# Tuning a nanobody against an AgmX/PglI C-terminal domain protein

The target was an AgmX/PglI C-terminal domain-containing protein from Sandaracinus amylolyticus, possibly just one domain of it.

Target sequence: MLALALALVSLARADVPPPRPWYALVVREVRVVEAHAPTEDRDRAVLDVHRAMAGFVERVERCARDHGAGAEQGIVRARVRFDRSELPTRTSVVESTLGSAHRACVAEVLPSLAMRPAPRGDVTLDVVIASERRFAW

Starting nanobody (VHH) sequence: QVQLVESGGGLVQPGGSLRLSCAASGSIFRIVIMGWYRQAPGEQRESVASMTIGGYAIYADSVKGRFTISRDNAKNTVALQMNSLKPEDTAVYYCHAYDLDGDIAERYWGQGTQVTVSS

Computed backbone of the complex, before any changes:
């Protein structure tokens, strides 16, 4: 009985294929570039954007797949401006080493990033999003 | 420039329903997000619901299950179906939209439409 159970476990391990690489978007950096708002609002802006990132990244990845994005590594650098508003007043892609589908999808989804509550002045952030190699089993 | 025009506001009893509509016009490149904010007297403007051009909807917790956002991308219109209305939903409702020109998105506001929920 014990010998049979050990044999079954060993066979299951022997059938596992090697991992295959895949790529995931992750937030590499969120940094205040300029602010005319209380210090608390500046610090919270970084935290709020980080907390929003999982949903944001998921939307960008879905958009990019729908537009035929391939496997690739690189970054998109974005700028997001809040001015007394929960959603940005303006967003832009500043730089991208990723292909056009990833770049366009980041630009499309950026305005959905939010601060709650709204800042009591203006806050401008740089956000770096990277496509990084991962493994799936 | 993008102009947003809201319609559909009014007076309704608690438990009632209203449907708000908003249309974007003017010099439009691509409206990537449309949505609704509201502002009650003496309060800050708060997000109610937004929808991306891809159809992804985002709701405030206070309206989930009662409000439904929809949009027609070909017409650049957005609608908000408001059911089970409460006195707390009384506010001026503002349409907003983001027009994406290349890498840059800018936000636009409508003039607002009054919603009053009162017995």
């Amino acid at each position: 009985m014990l010998a049979l159970a050990l044999a079954l476990v060993s066979l299951a391990r022997a059938d596992v294929p090697p991992p295959r690489p895949w790529y995931a978007l992750v937030v590499r950096e969120v940094r205040v570039v300029e602010a005319h708002a209380p210090t608390e609002d500046r610090d919270r802006a970084v935290l709020d954007v980080h907390r929003a990132m999982a949903g944001f990244v998921e939307r960008v990845e879905r958009c990019a797949r729908d537009h035929g994005a391939g496997a690739e590594q690189g970054i998109v650098r974005a700028r997001v401006r809040f001015d007394r508003s929960e959603l940005p007043t303006r967003t832009s892609v500043v730089e991208s080493t990723l292909g056009s589908a990833h770049r366009a999808c980041v630009a499309e989804v950026l305005p959905s990033l939010a601060m709650r509550p709204a800042p009591r002045g203006d806050v401008t952030l740089d956000v770096v999003i990277a496509s990084e190699r991962r493994f799936a089993w | 420039q993008v102009q947003l025009v809201e319609s559909g506001g009014g007076l309704v009893q608690p438990g009632g329903s209203l449907r708000l509509s908003c249309a974007a016009s003017g010099s439009i490149f691509r409206i990537v997000i449309m949505g609704w904010y509201r502002q009650a007297p003496g309060e800050q403007r708060e997000s109610v619901a937004s929808m991306t051009i891809g159809g992804y909807a985002i709701y405030a917790d206070s309206v989930k299950g009662r409000f439904t956002i929809s949009r027609d991308n070909a017409k650049n219109t957005v609608a908000l179906q408001m059911n089970s209305l409460k006195p707390e939903d009384t506010a001026v409702y503002y349409c907003h939209a983001y027009d994406l020109d290349g890498d840059i998105a800018e936000r636009y506001w409508g003039q607002g439409t009054q919603v009053t929920v009162s017995s």

Residues are numbered sequentially along each chain, without an antibody numbering scheme. All structures and binding outcomes here were computed, not measured.

The site combined a loop and strand of the target, from Ser85 to Val93, with a helical surface bearing Arg103, Ala107, Glu108, Pro111 and Ser112. The binder's CDR3 lay along the strand, making backbone hydrogen bonds through Asp103, Ala105 and Arg107. Its CDR1 faced the helix, where Arg30 formed a salt bridge with the target's Glu108, while framework residues Tyr37 and Ser47 met the loop.

Each trial mutated the working design, meaning the best binder so far, and was compared with it.

## 1. Leu100→Val and Asp103→Ser

This variant's predicted affinity fell sharply. In CDR3, Leu100 had rested against the target's Ala107 and Glu108. Asp103 had paired its backbone with the target's Val93 and formed a salt bridge with the target's Arg103.

Valine has a shorter reach, and serine lacks the negative charge. Either could have mattered, but the variant had no reliable pose to inspect. Neither mutation was kept.

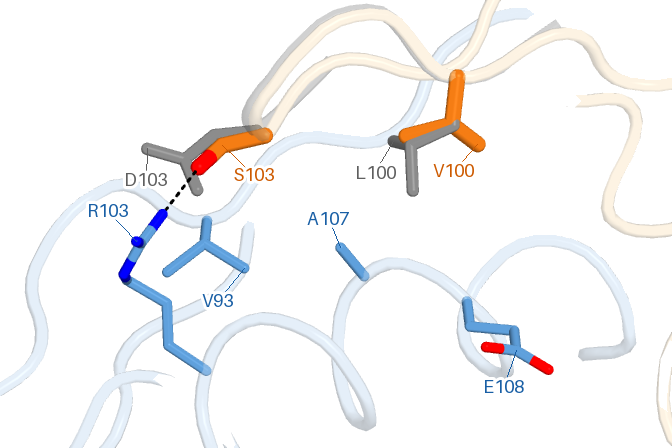
Leu100→Val and Asp103→Ser near the target's Val93, Arg103, Ala107 and Glu108, with old side chains in gray, new ones in orange and target residues in blue. Only one of the repeated predictions is pictured each time, with dashes for its possible hydrogen bonds; some don't hold up in repeat predictions, and the text doesn't count them.

## 2. Leu100→Ile

With Leu100→Ile in place, the binder was predicted to fall far behind the working design. Isoleucine still touched the target's Ala107 but no longer packed against Glu108, and the binder's Tyr37 and Ser47 lost their hydrogen bonds to the target loop.

Isoleucine is as large as leucine but branches nearer the backbone, so shape probably mattered here. Leu100 stayed.

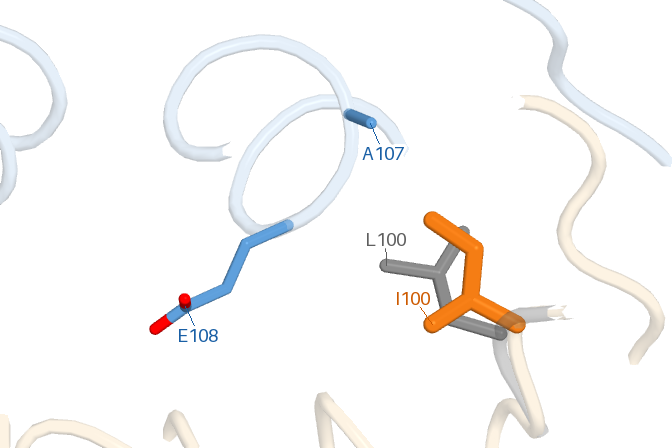
Leu100→Ile beside the target's Ala107 and Glu108.

## 3. Tyr98→Asp and Asp103→Asn

The modelled effect of this pair on binding was detrimental. Tyr98 in CDR3 had packed against the target's Pro88 and Pro111 and hydrogen-bonded to the Pro88 backbone, whereas aspartate only grazed them. Asn103 preserved the backbone pairing with the target's Val93 but lost the salt bridge to its Arg103.

A short, charged side chain is a poor partner for proline rings, and a neutral amide cannot replace an ion pair. Either could explain the decline, and both mutations were dropped.

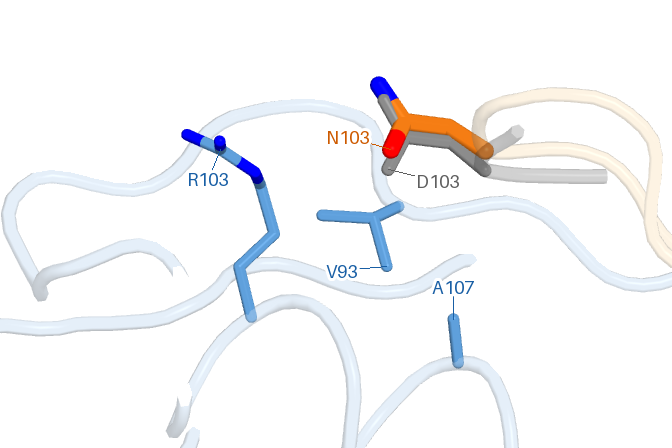
Asp103→Asn with the target's Val93, Arg103 and Ala107.

## 4. His96→Arg and Tyr98→Leu

This binder was expected to bind much more weakly than the working design. His96, at the base of CDR3, had only brushed the target's Leu87. Arginine added length and charge near that nonpolar residue, while leucine removed the ring and hydroxyl of Tyr98. No dependable complex emerged to separate these effects, and the pair was discarded.

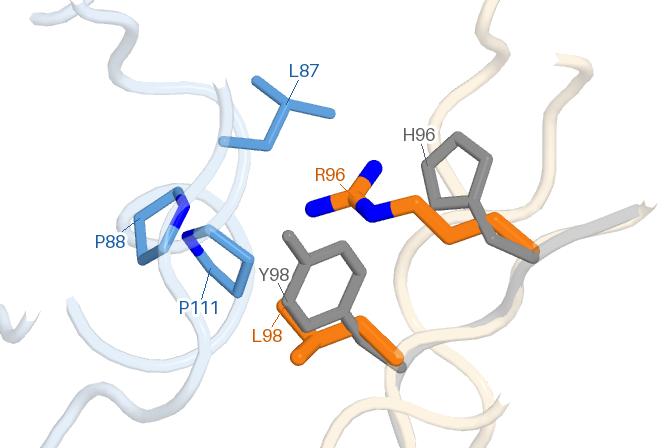
Tyr98→Leu and His96→Arg laid onto the earlier design's pose, near the target's Leu87, Pro88 and Pro111.

## 5. Ser50→Gly and Ile58→Val

These mutations roughly matched the working design in predicted binding. In CDR2, Ser50 had made only slight contact with the target's Leu87, and Ile58 with its Ser112. Neither smaller replacement touched the target consistently.

The binder's His96 gained packing on Leu87, while Tyr37 and Ser47 lost their hydrogen bonds to the loop. Those bonds therefore seemed dispensable, and their loss probably did not explain trial 2. The working design was unchanged.

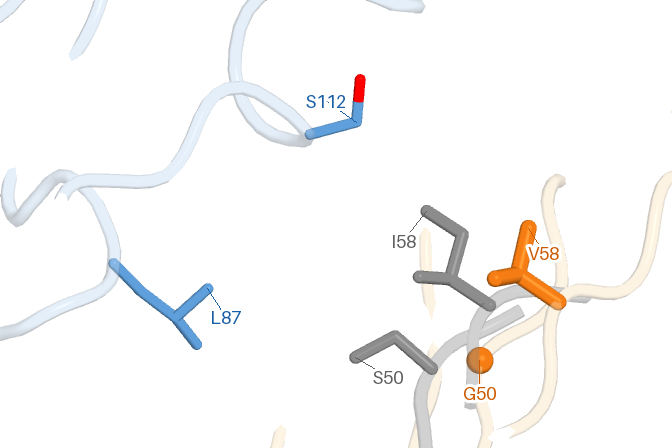
Ile58→Val and Ser50→Gly near the target's Leu87 and Ser112.

## 6. Ser50→Thr and Leu100→Gly

This pair was predicted to weaken binding greatly. Threonine added a methyl group near the target's Leu87, while glycine removed the side chain that had covered its Ala107 and Glu108 and made CDR3 more flexible.

The model found no convincing pose. Trial 2 made the loss of leucine the likelier cause, although threonine was never tested alone. Neither was retained.

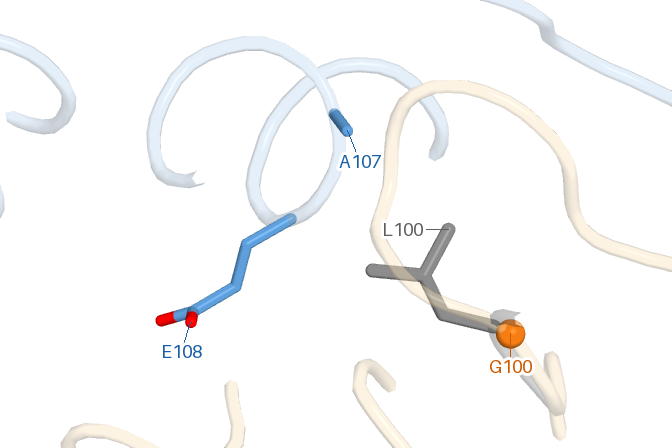
Leu100→Gly laid onto the earlier design's pose, beside the target's Ala107 and Glu108.

## 7. Arg30→Phe and Tyr98→Phe

The variant's computed affinity dropped steeply. Phenylalanine at binder position 30 could not form arginine's salt bridge with the target's Glu108. At position 98 it kept the ring but lacked the hydroxyl that had bonded to the target's Pro88 backbone.

With two polar interactions removed together and no trustworthy pose, the cause remained open. Both mutations were set aside.

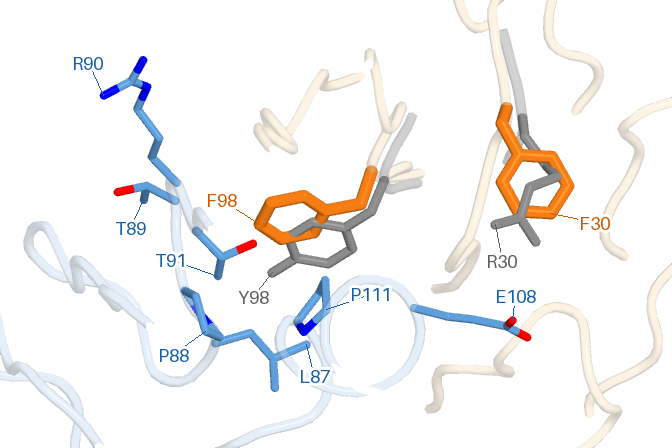
Tyr98→Phe and Arg30→Phe with the target's Pro88, Glu108, Pro111 and nearby residues.

## 8. Ile58→Arg and Arg107→Gln

With these mutations, the binder was predicted to outbind the working design. The binder's Arg107 had hydrogen-bonded to the target's Ser85 and to the backbones of Leu87 and Thr89. Glutamine kept only the packing on Thr89. The new Arg58 sat close to the target's Arg59, where like charges should repel.

The loop hydrogen bonds of the binder's Tyr37 and Ser47 also disappeared, as did the packing of Ile53 on the target's Glu108. These contacts did not explain the gain. The double mutant became the working design.

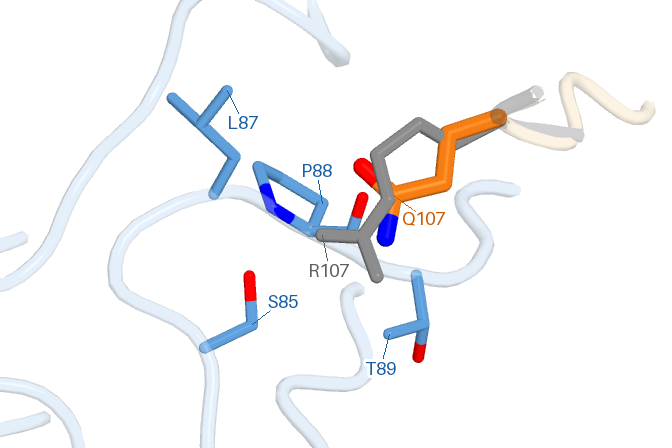
Arg107→Gln beside the target's Ser85, Leu87, Pro88 and Thr89.

## 9. Ile33→Gln

The predicted effect of Ile33→Gln was about neutral. Ile33 in CDR1 had packed on the target's Pro111 and Ser112, and the more polar glutamine touched them only lightly. The binder's Ile53 regained its contact with the target's Glu108, perhaps offsetting the loss. The mutation was not carried forward from this trial.

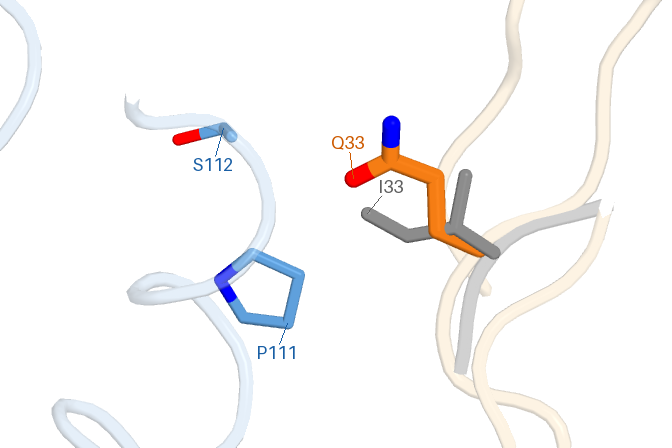
Ile33→Gln next to the target's Pro111 and Ser112.

## 10. Tyr98→Met and Gln107→Arg

This binder was modelled as binding more strongly than the working design. Met98 gave up tyrosine's hydrogen bond but kept the packing on the target's Pro88 and Pro111 and added Arg90. The restored Arg107 paired with the target's Thr89 backbone again, packed on Leu87, and now hydrogen-bonded to the backbones of Pro88 and Pro111.

The binder's Tyr37 also bonded to the loop, and Val32 reached the target's Pro111. Flexible methionine may have left room for arginine to bridge loop and helix, though neither mutation was isolated. Both were kept, alongside Arg58.

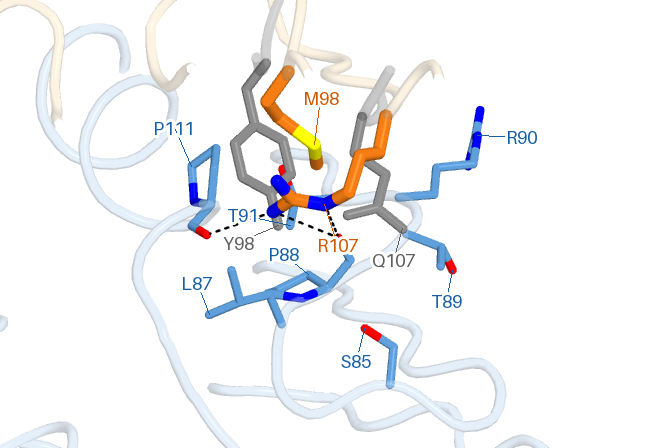
Gln107→Arg and Tyr98→Met with the target's Leu87, Pro88, Thr89, Arg90 and Pro111.

## 11. Arg58→Trp and Met98→Trp

This pair fell far short of the working design in predicted binding. Trp58 packed on the target's Ser112, which arginine had only skimmed. Trp98 kept methionine's contacts and added the target's Thr89 and Thr91.

However, the binder's Tyr37 lost its loop hydrogen bonds, and Val32 lost contact with the target's Pro111. The bulky rings may have displaced their neighbors, a reminder that a side chain can touch more without fitting better. Both were rejected.

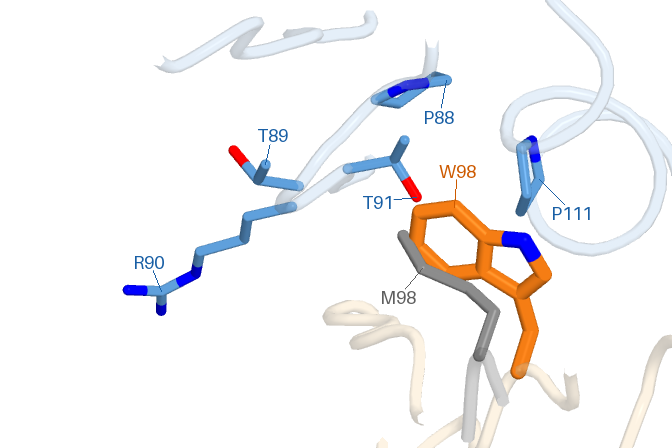
Met98→Trp against the target's Pro88, Thr89, Arg90, Thr91 and Pro111.

## 12. Leu100→Ile and Arg107→Phe

These mutations were predicted to weaken binding severely, and they yielded no reliable pose. Phenylalanine could not supply the side-chain hydrogen bonds that the binder's Arg107 had made to the target's backbone. Because Leu100→Ile had already been very costly alone, the share due to phenylalanine was unclear. Neither was adopted.

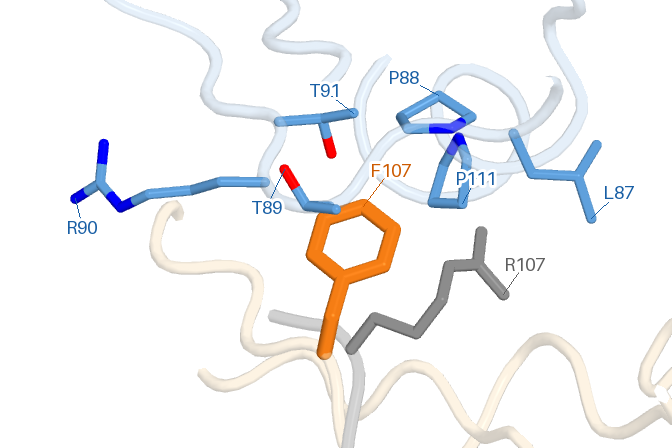
Arg107→Phe laid onto the earlier design's pose, near the target's Leu87, Pro88, Thr89 and Pro111.

## 13. Ile33→Lys and Arg58→Asp

The variant's predicted affinity decreased greatly. Lysine brought a charge to where Ile33 had packed on the target's Pro111 and Ser112. Aspartate reversed the charge at binder position 58, which lay at the fringe of the target's Leu87, Ser112 and Ala114.

Burying lysine against a proline could have been costly, but no credible complex was available to check this. The working design stood.

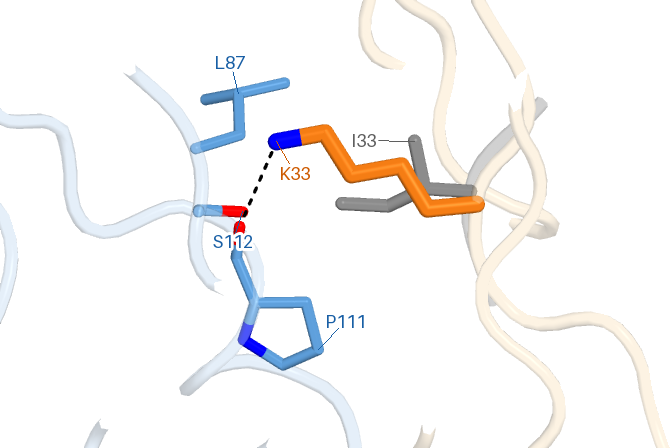
Ile33→Lys near the target's Leu87, Pro111 and Ser112.

## 14. Val32→Leu

With Val32→Leu in CDR1, the binder was predicted to underperform the working design. Leucine packed on the target's Glu108 and Pro111, as valine had. Elsewhere, the binder's Ile33 lost its packing on Ser112, Tyr37 its packing on Leu87, and Arg107 its hydrogen bond to Pro111.

The extra carbon may have nudged the binder out of a close fit. Valine stayed.

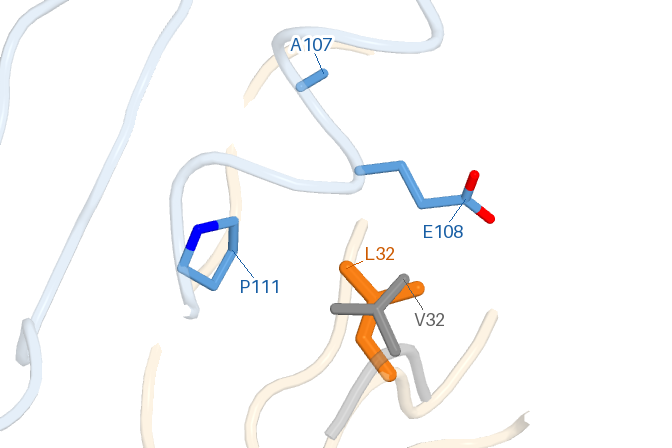
Val32→Leu beside the target's Ala107, Glu108 and Pro111.

## 15. Ile33→Gln

The computed effect of Ile33→Gln on this working design was favorable. Glutamine gave up isoleucine's packing on the target's Ser112, but it packed on Pro111 and hydrogen-bonded to that residue's backbone. The binder's Ser47 gained packing on the target's Glu86, while Val32 lost contact with Pro111.

The same mutation had been neutral in trial 9, before Met98 and Arg107 were in place. Those residues may have positioned the amide to reach its partner, so a neutral mutation can be worth retesting after its surroundings change. Gln33 was kept.

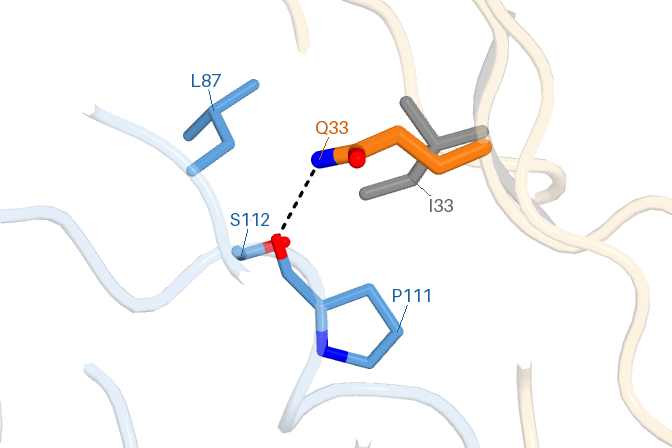
Ile33→Gln with the target's Leu87, Pro111 and Ser112.

## The resulting design

The best design came from trial 15 and differed from the start by Ile33→Gln, Ile58→Arg and Tyr98→Met. It was predicted to bind far better than the starting nanobody, with a confidently modelled interface.

Final sequence: QVQLVESGGGLVQPGGSLRLSCAASGSIFRIVQMGWYRQAPGEQRESVASMTIGGYARYADSVKGRFTISRDNAKNTVALQMNSLKPEDTAVYYCHAMDLDGDIAERYWGQGTQVTVSS

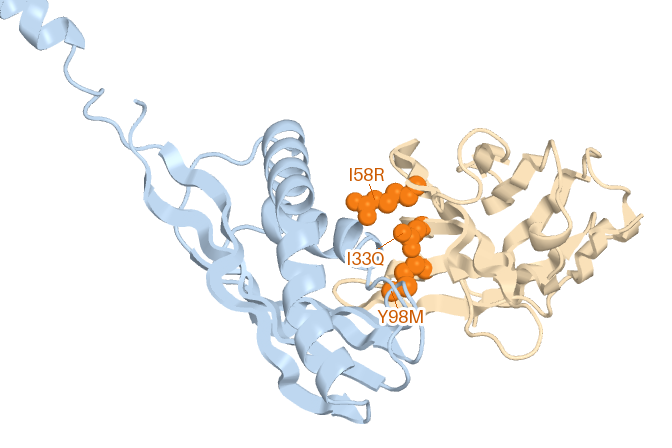
The whole final complex, with the target in pale blue, the binder in pale orange and the side chains that differ from the start as orange spheres.

## What this target wants from a binder

The predictions favored a CDR3 that paired with the target's strand, with binder positions 103, 105 and 107 bonding to the backbones of Val93, Thr91 and Thr89. The best design also kept three salt bridges: binder Arg30 to target Glu108, binder Asp103 to target Arg103, and binder Glu106 to target Arg90. None was tested in isolation.

Around the target's Pro111, the favored combination was a flexible, nonpolar Met98 with hydrogen-bond donors Gln33 and Arg107. The binder's Leu100 suited the target's Ala107, compact Val32 suited Glu108, and Tyr37 and Ser47 met the loop. Arg58 was retained, although its own contribution was unexplained.

The predictions argued against replacing Leu100, even with isoleucine, and against enlarging Val32 to leucine. On the weaker evidence of paired mutations, they also disfavored removing the charge at binder position 30 or 103, placing lysine at 33, and placing aspartate or tryptophan at 58 or 98.